The starting design is a 66-residue minibinder with three helices, and it cannot be placed reliably on its target, isopentenyl-diphosphate Delta-isomerase from Pentapetalae. All structures and binding changes described here are computed, and none has been checked by measurement.

Target sequence: MSALTSSGMCILVDESDRVVGHESKYNCHLWEKILSGNMLHRAFSVFLFNSKYELLLQQRSATKVTFPLVWTNTCCSHPLYRESELIEEDCLGVRNAAQRKLLDELGIPAEDLPVDQFTPLGRMLYKAPSDGKWGEHELDYLLFIVRNVSVHPNPDEVADVKYVNREEMKELLRKADAGEEGLKLSPWFRLVVDNFLFKWWDHFEKGTLKEAADMKTIHKL

Starting binder sequence: QPSGELTKDQQQDLIRLVEEAKRRGGKTPSQIAGLKEIKDLVKDPDIDEDEAQERLNEVFGKLFFD

In silico complex, binder last:
């Protein structure tokens, strides 16, 4: 048994965020397995802001099994069961995974995303059914990064992108709640918006972002 | 599933996912090629099952999940 055969798998964790194994992305997202076993896996959500205090959003590609064509925060994915992404110290493994996926999905080179520029602000645990037989059960690392970058979306992964300021974000929420234009936001992004995002925005504008961090609590949402 | 044979249910799920992705508009050359590869791997009776599973996990994870 080698790490190479499991290097593309999700990292399974318990509710205290201790590594307990690995599992394929397919099995981790089957709702019946989520309900009958432990498919809780580590994940991350990136919130990339530019120096104008604008948040980069993405629209998920049409081929995604969960939430196709839905708008969400900058980038969401999984650290994989491999040496570089299992490093616990200072969330280094998760920050490495975020750098990798921002290149994969948005074409942002690693040199424009130094790993030490990601600020972990929190962890949330959520379980949600998706469409039909699919769902999510994730321990989600919430990563904030401030960079002025050139974005080159990968159309295999991302249908569209846009930057929003605070007022545009509020209008987007209003449209989504009203069902206007078929606009939808991902459920995990809604959880972050409802609980954290505008407080983080306030702190960012005041230069006090690290005061908003709470990595001791796992927020069960 | 680290290694092993595709179950009958998994084969059916992959075919359904391919058909749904096509309906939603998976149209880039890379998306079309990946969807075709999944169907070819599922339907090839002579392919080594461990090789097929490994390749399916890679292509499947890229196309369908974050």
């Amino acid at each position: 048994m080698s790490a190479l055969t499991s290097s593309g798998m999700c990292i399974l964790v318990d509710e205290s965020d201790r590594v307990v194994g690995h599992e394929s992305k397919y099995n981790c997202h089957l709702w019946e397995k989520i309900l009958s076993g432990n498919m809780l896996h580590r994940a991350f959500s990136v919130f990339l802001f530019n120096s104008k205090y604008e948040l980069l959003l993405q629209q998920r590609s049409a081929t995604k099994v969960t939430f196709p064509l839905v708008w969400t925060n900058t980038c969401c994915s999984h650290p994989l069961y491999r040496e570089s992404e299992l490093i616990e110290e200072d969330c280094l493994g998760v920050r490495n995974a975020a750098q990798r996926k921002l290149l994969d999905e948005l074409g942002i080179p690693a040199e424009d995303l130094p790993v030490d520029q990601f600020t972990p602000l929190g962890r949330m645990l959520y379980k949600a059914p998706s469409d039909g037989k699919w769902g999510e059960h994730e321990l989600d690392y919430l990563l904030f990064i401030v960079r002025n970058v050139s974005v080159h979306p990968n159309p295999d992964e991302v249908a569209d992108v846009k930057y929003v300021n605070r007022e545009e974000m509020k209008e987007l929420l209003r449209k989504a709640d009203a069902g206007e234009e078929g606009l939808k936001l991902s459920p995990w992004f809604r959880l972050v918006v409802d609980n954290f995002l505008f407080k983080w925005w306030d702190h960012f504008e005041k230069g006090t972002l690290k005061e908003a961090a709470d990595m001791k609590t796992i927020h069960k949402l | 599933q680290p290694s092993g044979e595709l179950t009958k249910d998994q084969q059916q799920d992959l075919i359904r996912l391919v058909e749904e992705a096509k309906r939603r508009g998976g149209k880039t050359p890379s998306q079309i090629a990946g969807l075709k590869e999944i169907k070819d791997l599922v339907k090839d009776p002579d392919i080594d099952e461990d090789e097929a599973q490994e390749r399916l996990n890679e292509v499947f994870g890229k196309l369908f999940f974050d």

The first variant carries Phe65Glu in the binder's C-terminal loop, where the old residue has no assignable contacts. The edit is predicted to compromise affinity relative to the start, which remains the current lead. The variant also lacks a reliable placement, so contacts cannot explain the result.

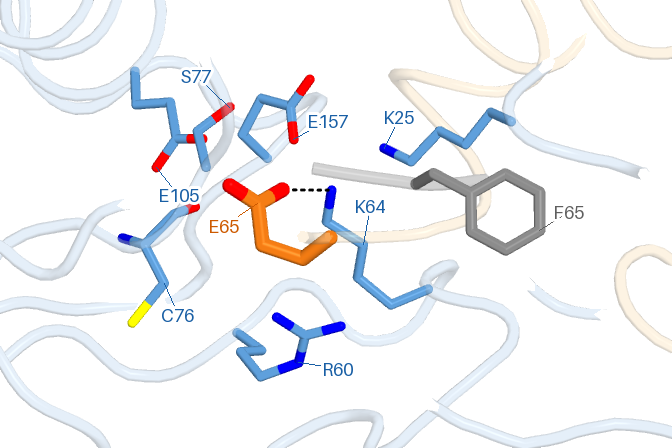
Phe65Glu, with the old side chain gray, the new one orange and target residues, including Lys25, Arg60 and Lys64, blue. Throughout, dashed lines are the polar contacts of just the one model drawn; the text follows the consensus of the predictions, so the two can differ.

Pro2Arg and Ser3Pro together alter the N-terminal loop, which likewise has no defined contacts. One would expect this variant to bind far more tightly than the start, and it becomes the current lead. The binder now has a defined position: its Arg2 lies against target Met1 and Leu4 and hydrogen-bonds to the target Ser2 backbone, while its Pro3 grazes target Leu4, Met9 and His22. A long side chain beside a stiffening proline may anchor the loop, though neither edit can be credited alone.

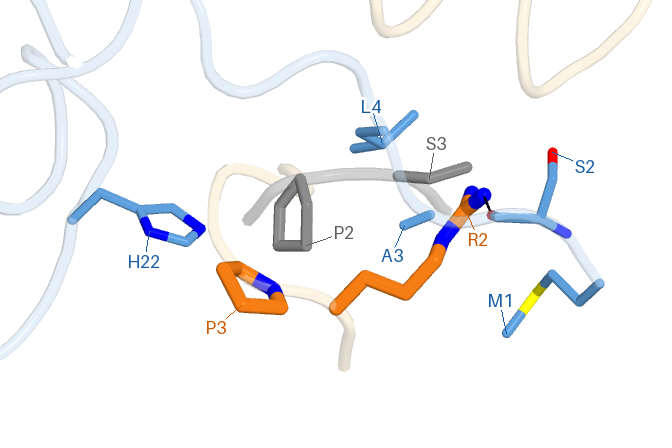
Pro2Arg and Ser3Pro near target Met1, Ser2, Leu4 and His22, with the old binder overlaid on the new pose.

Lys62Arg changes a helix 3 residue that brushes target Glu157. The predicted effect on affinity is detrimental, and the lead stands. The arginine forms a salt bridge with target Asp156, but binder Arg2 and Glu54 lose their hydrogen bonds to target Ser2 and Thr5, which may outweigh that gain.

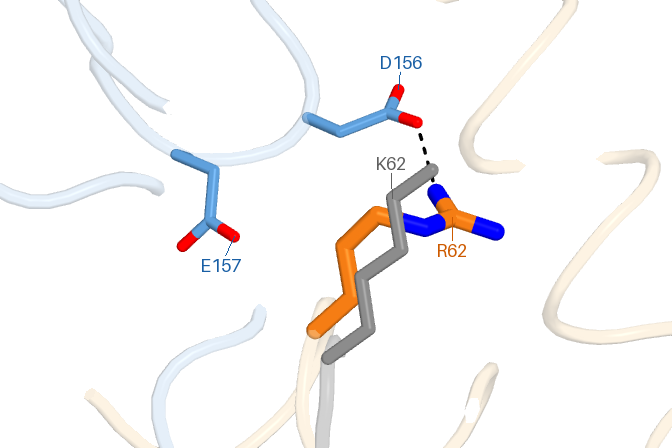
Lys62Arg beside target Asp156 and Glu157.

Gln31His and Glu54His come as a pair. In helix 2, binder Gln31 rests on target Thr63 and Asp156 and hydrogen-bonds to the target backbone at Pro155 and Asp156. In helix 3, binder Glu54 contacts target Leu4 and Thr5, hydrogen-bonding to the latter. Modelling says the pair greatly weakens the interface, and it is dropped. Binder His31 bonds instead to target Thr63, and binder His54 to the target Leu4 backbone, apparently poor replacements for the original hydrogen bonds.

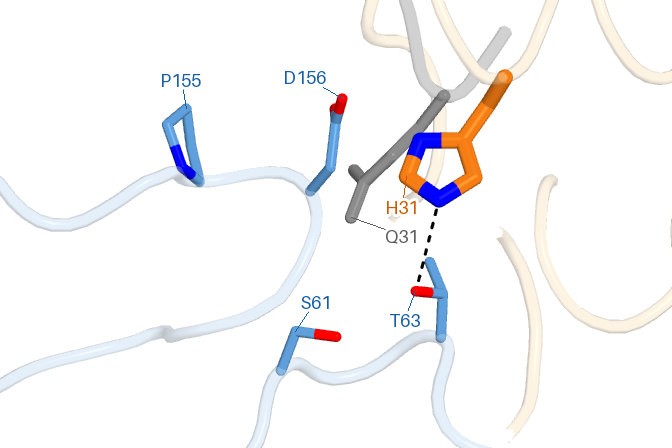
Gln31His with target Ser61, Thr63, Pro155 and Asp156.

Gln31Ser alone shortens that same backbone-binding glutamine. Following this edit, the complex shows much poorer predicted binding, so Gln31 stays. Serine only grazes target Asp156 and is probably too short to make the amide's hydrogen bonds. Binder Arg2 also loses its hold on the target.

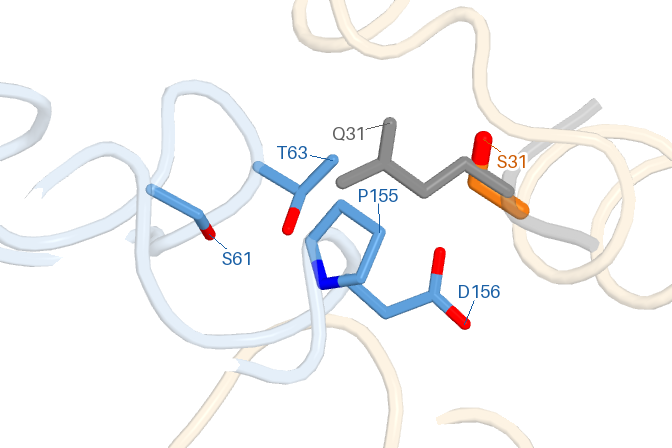
Gln31Ser near target Thr63, Pro155 and Asp156.

Gln10Glu alters a helix 1 residue that lies against target Tyr26 and hydrogen-bonds to target Asn27. The edit is predicted to boost affinity and joins the current lead. Glutamate keeps the tyrosine contact and trades the hydrogen bond for a salt bridge with target Lys33. This pairing likely helps, as may the loss of a close like-charge approach between binder Arg16 and target Lys133.

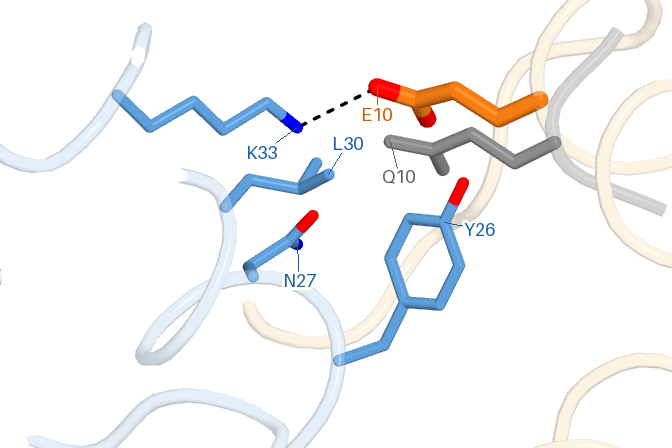
Gln10Glu among target Tyr26, Asn27, Leu30 and Lys33.

Ala52Lys changes a helix 3 position with no persistent target contact. The variant is expected to bind more weakly than the current lead and is set aside. Lysine finds no steady partner either, so the effect seems indirect: among other shifts, the binder Gly4 backbone loses its hydrogen bond to target Glu23, and binder Arg2 leaves target Leu4.

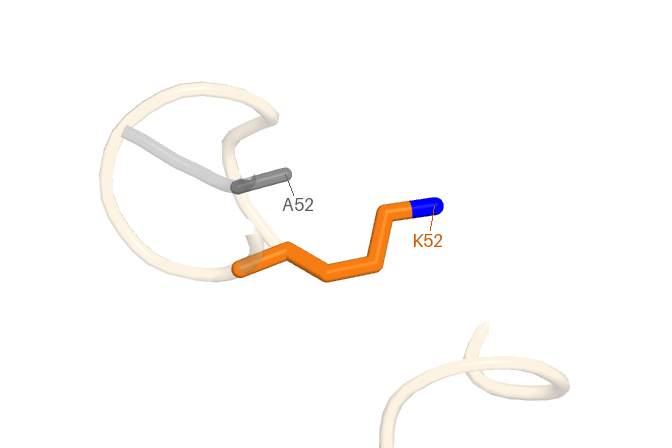
Ala52Lys, with no target residue near enough to draw.

Glu5Val replaces an N-terminal loop residue that lightly touches target Met1, Leu4 and Asn27. The computed effect on affinity is strongly detrimental, and Glu5 is kept. Valine makes no lasting contact, and binder Arg2 disengages from target Met1, Ser2 and Leu4. The glutamate may therefore support the loop's arrangement despite touching little itself.

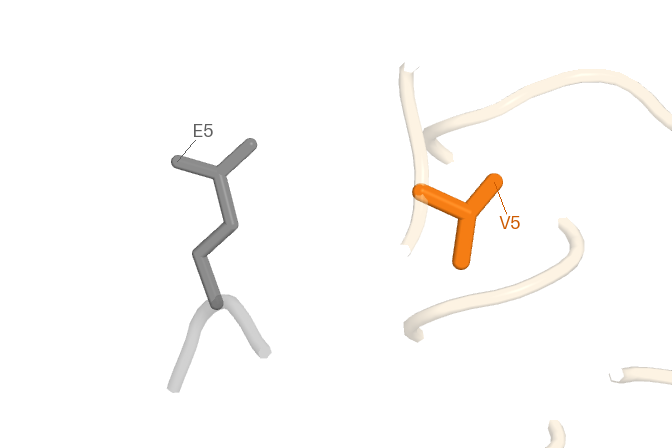
Glu5Val, with the old binder overlaid on the new pose and no target residue within drawing range.

Phe64Ile falls at the end of helix 3, where phenylalanine sits against target Val65 and the two backbones share a hydrogen bond. The model indicates a greatly weakened interface, and the lead is unchanged. The binder can no longer be placed reliably. Beta-branched isoleucine may disturb both the packing and the backbone pairing.

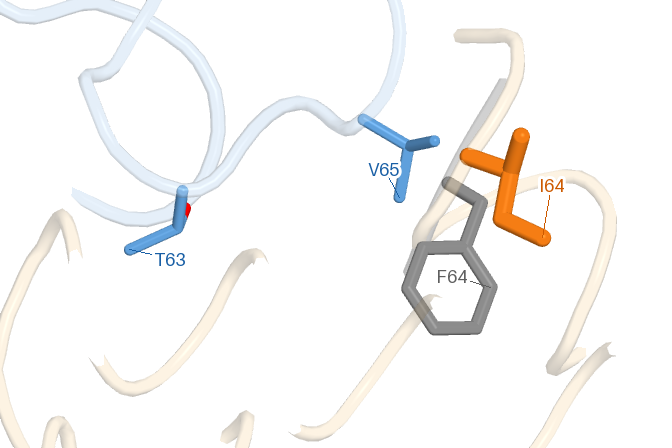
Phe64Ile beside target Thr63 and Val65.

Gln31His is next combined with Gln53Trp. In the current lead, Gln31 contacts and hydrogen-bonds to target Thr63 and Asp156, while Gln53 in helix 3 rests on target Leu4. Following these edits, predicted binding is severely impaired, and neither is kept. The binder shifts, with the histidine against target Thr63 without hydrogen bonds and the tryptophan against target Thr5. Their effects cannot be separated, though every replacement of binder Gln31 loses the bond to the target Asp156 backbone.

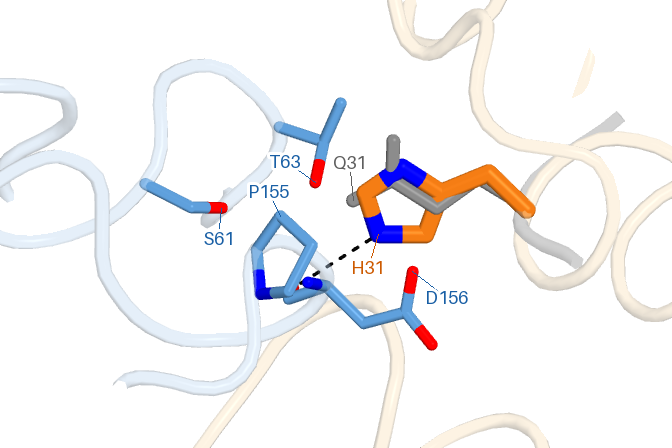
Gln31His near target Ser61, Thr63, Pro155 and Asp156.

Phe60Ser removes a helix 3 ring that leans on target Tyr26. The edit is predicted to raise affinity and is carried into the current lead. Serine has no steady target contact, but binder Ala21 now meets target Thr63, and binder Arg24 gains packing with target Ala62 and a hydrogen bond to the target Lys64 backbone. Removing bulk may let helix 1 settle more closely, even though binder Gln31 gives up its bond to target Thr63.

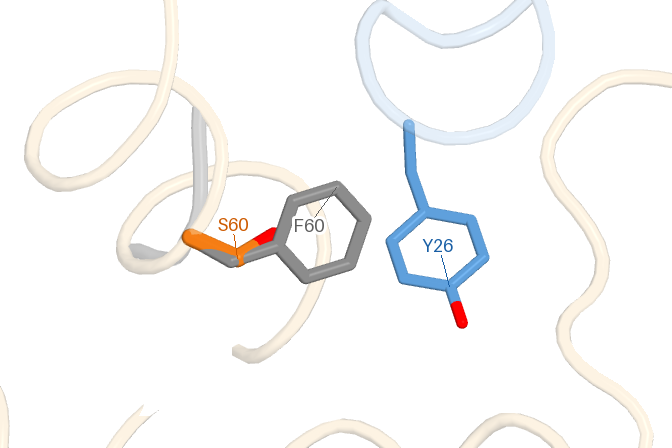
Phe60Ser beside target Tyr26.

Glu5Phe puts an aromatic ring where glutamate skims target Leu4 and Asn27. One would expect far weaker binding than with the current lead, which is retained. Like valine, phenylalanine finds no stable contact, and binder Arg2 again disengages. This suggests that hydrophobic side chains here unsettle the loop.

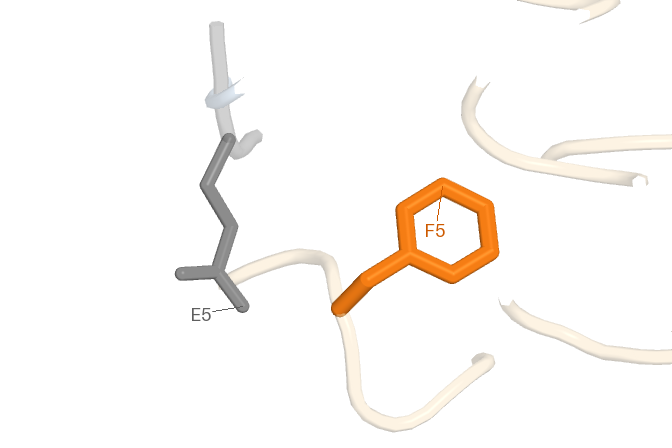
Glu5Phe, with the old binder superimposed on the new pose and no target residue close enough to show.

Pro3Gln replaces the loop proline resting on target His22. The predicted effect on affinity is unfavorable, so proline stays. Glutamine keeps that contact and adds hydrogen bonds to target His22 and Glu23, but binder Gly4 loses its own bond to that glutamate, and binder Arg2 releases target Ser2 and Leu4. Proline's rigidity may be worth more than the added bonds.

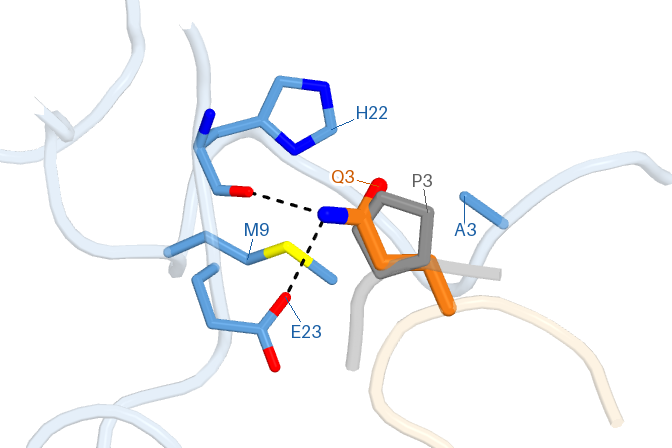
Pro3Gln among target Ala3, Met9, His22 and Glu23.

Asp13Glu and Asp50Ser are made together. Binder Asp13, in helix 1, forms a salt bridge with target Lys133, and binder Asp50, in helix 3, brushes target Ser2 and Leu4. Modelling says the pair weakens the interface, and both are dropped. The glutamate preserves the salt bridge and the serine meets target Ser2, while binder Arg2 leaves target Leu4. These modest changes do not clearly explain the result.

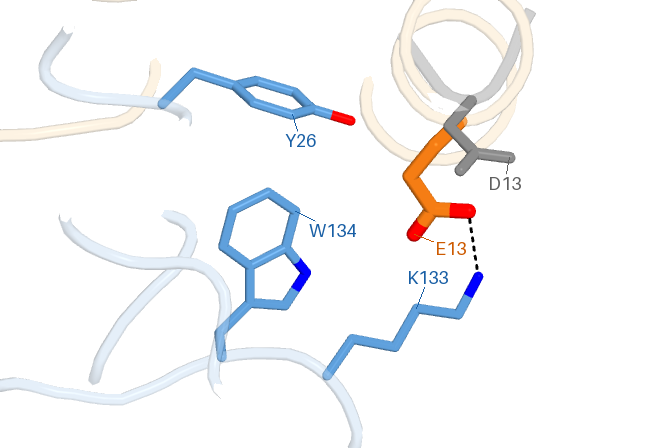
Asp13Glu with target Tyr26, Lys133 and Trp134.

Gln53Tyr changes only the glutamine lying against target Leu4. Following this edit, the complex shows sharply impaired computed binding, and the lead holds. Tyrosine makes no steady contact, and binder Arg2 loses its grip too. A bulky ring seems ill suited beside the target's N-terminus, consistent with the earlier tryptophan variant.

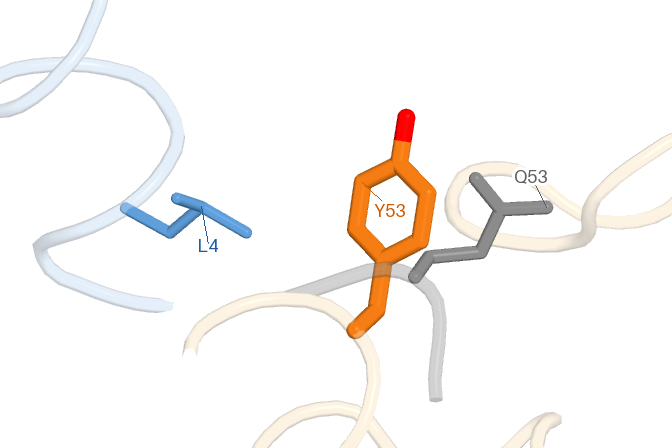
Gln53Tyr beside target Leu4.

Leu63Gln and Phe65Ile both alter the binder's C-terminal end. The backbone of binder Leu63 hydrogen-bonds to target Thr63. Binder Phe65 nestles among target Lys25, Tyr26, His29, Val65 and Trp134, with its backbone bonded to target Lys64. The pair is predicted to compromise affinity severely and is not kept. No reliable placement remains. Loss of the ring from its aromatic-rich pocket is a plausible cause, but Leu63Gln may contribute.

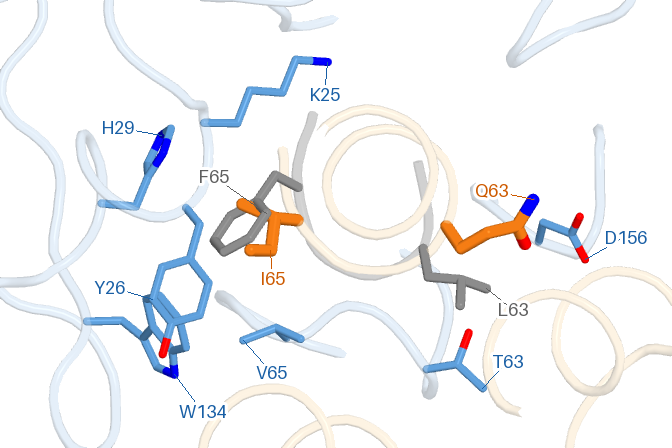
Leu63Gln and Phe65Ile with target residues including Tyr26, His29, Thr63, Val65 and Trp134.

The best design overall carries Pro2Arg, Ser3Pro, Gln10Glu and Phe60Ser. It has a confidently modelled interface and is predicted to bind far better than the start.

Final binder sequence: QRPGELTKDEQQDLIRLVEEAKRRGGKTPSQIAGLKEIKDLVKDPDIDEDEAQERLNEVSGKLFFD

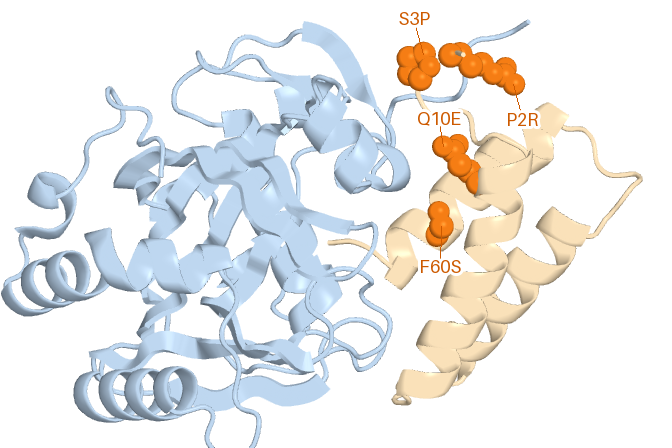
The whole final complex, with the target pale blue, the binder pale orange and side chains that differ from the start as orange spheres.

The predictions favor a binder that holds this target with both ends of its chain. At the N-terminal end, they favor arginine at position 2 against target Met1, Ser2 and Leu4, proline at 3 against target His22, and glutamate at 5. Binder Gln53 and Glu54 support this patch at target Leu4 and Thr5. At the C-terminal end, they favor phenylalanine at 64 against target Val65 and at 65 in the pocket around target Tyr26 and Trp134. Binder Asp66, which is never varied, adds salt bridges to target Arg60 and Lys64.

Between the ends, the preferred design has acidic residues at 10 and 13 facing target Lys33 and Lys133, glutamine at 31 to reach the target Asp156 backbone, and a small serine rather than phenylalanine at 60. The predictions disfavor hydrophobic residues at 5, aromatic rings at 53, a shortened side chain at 31 and loss of the C-terminal phenylalanines. They also disfavor adding a local hydrogen bond or salt bridge when it comes at the cost of the contacts made by binder Arg2.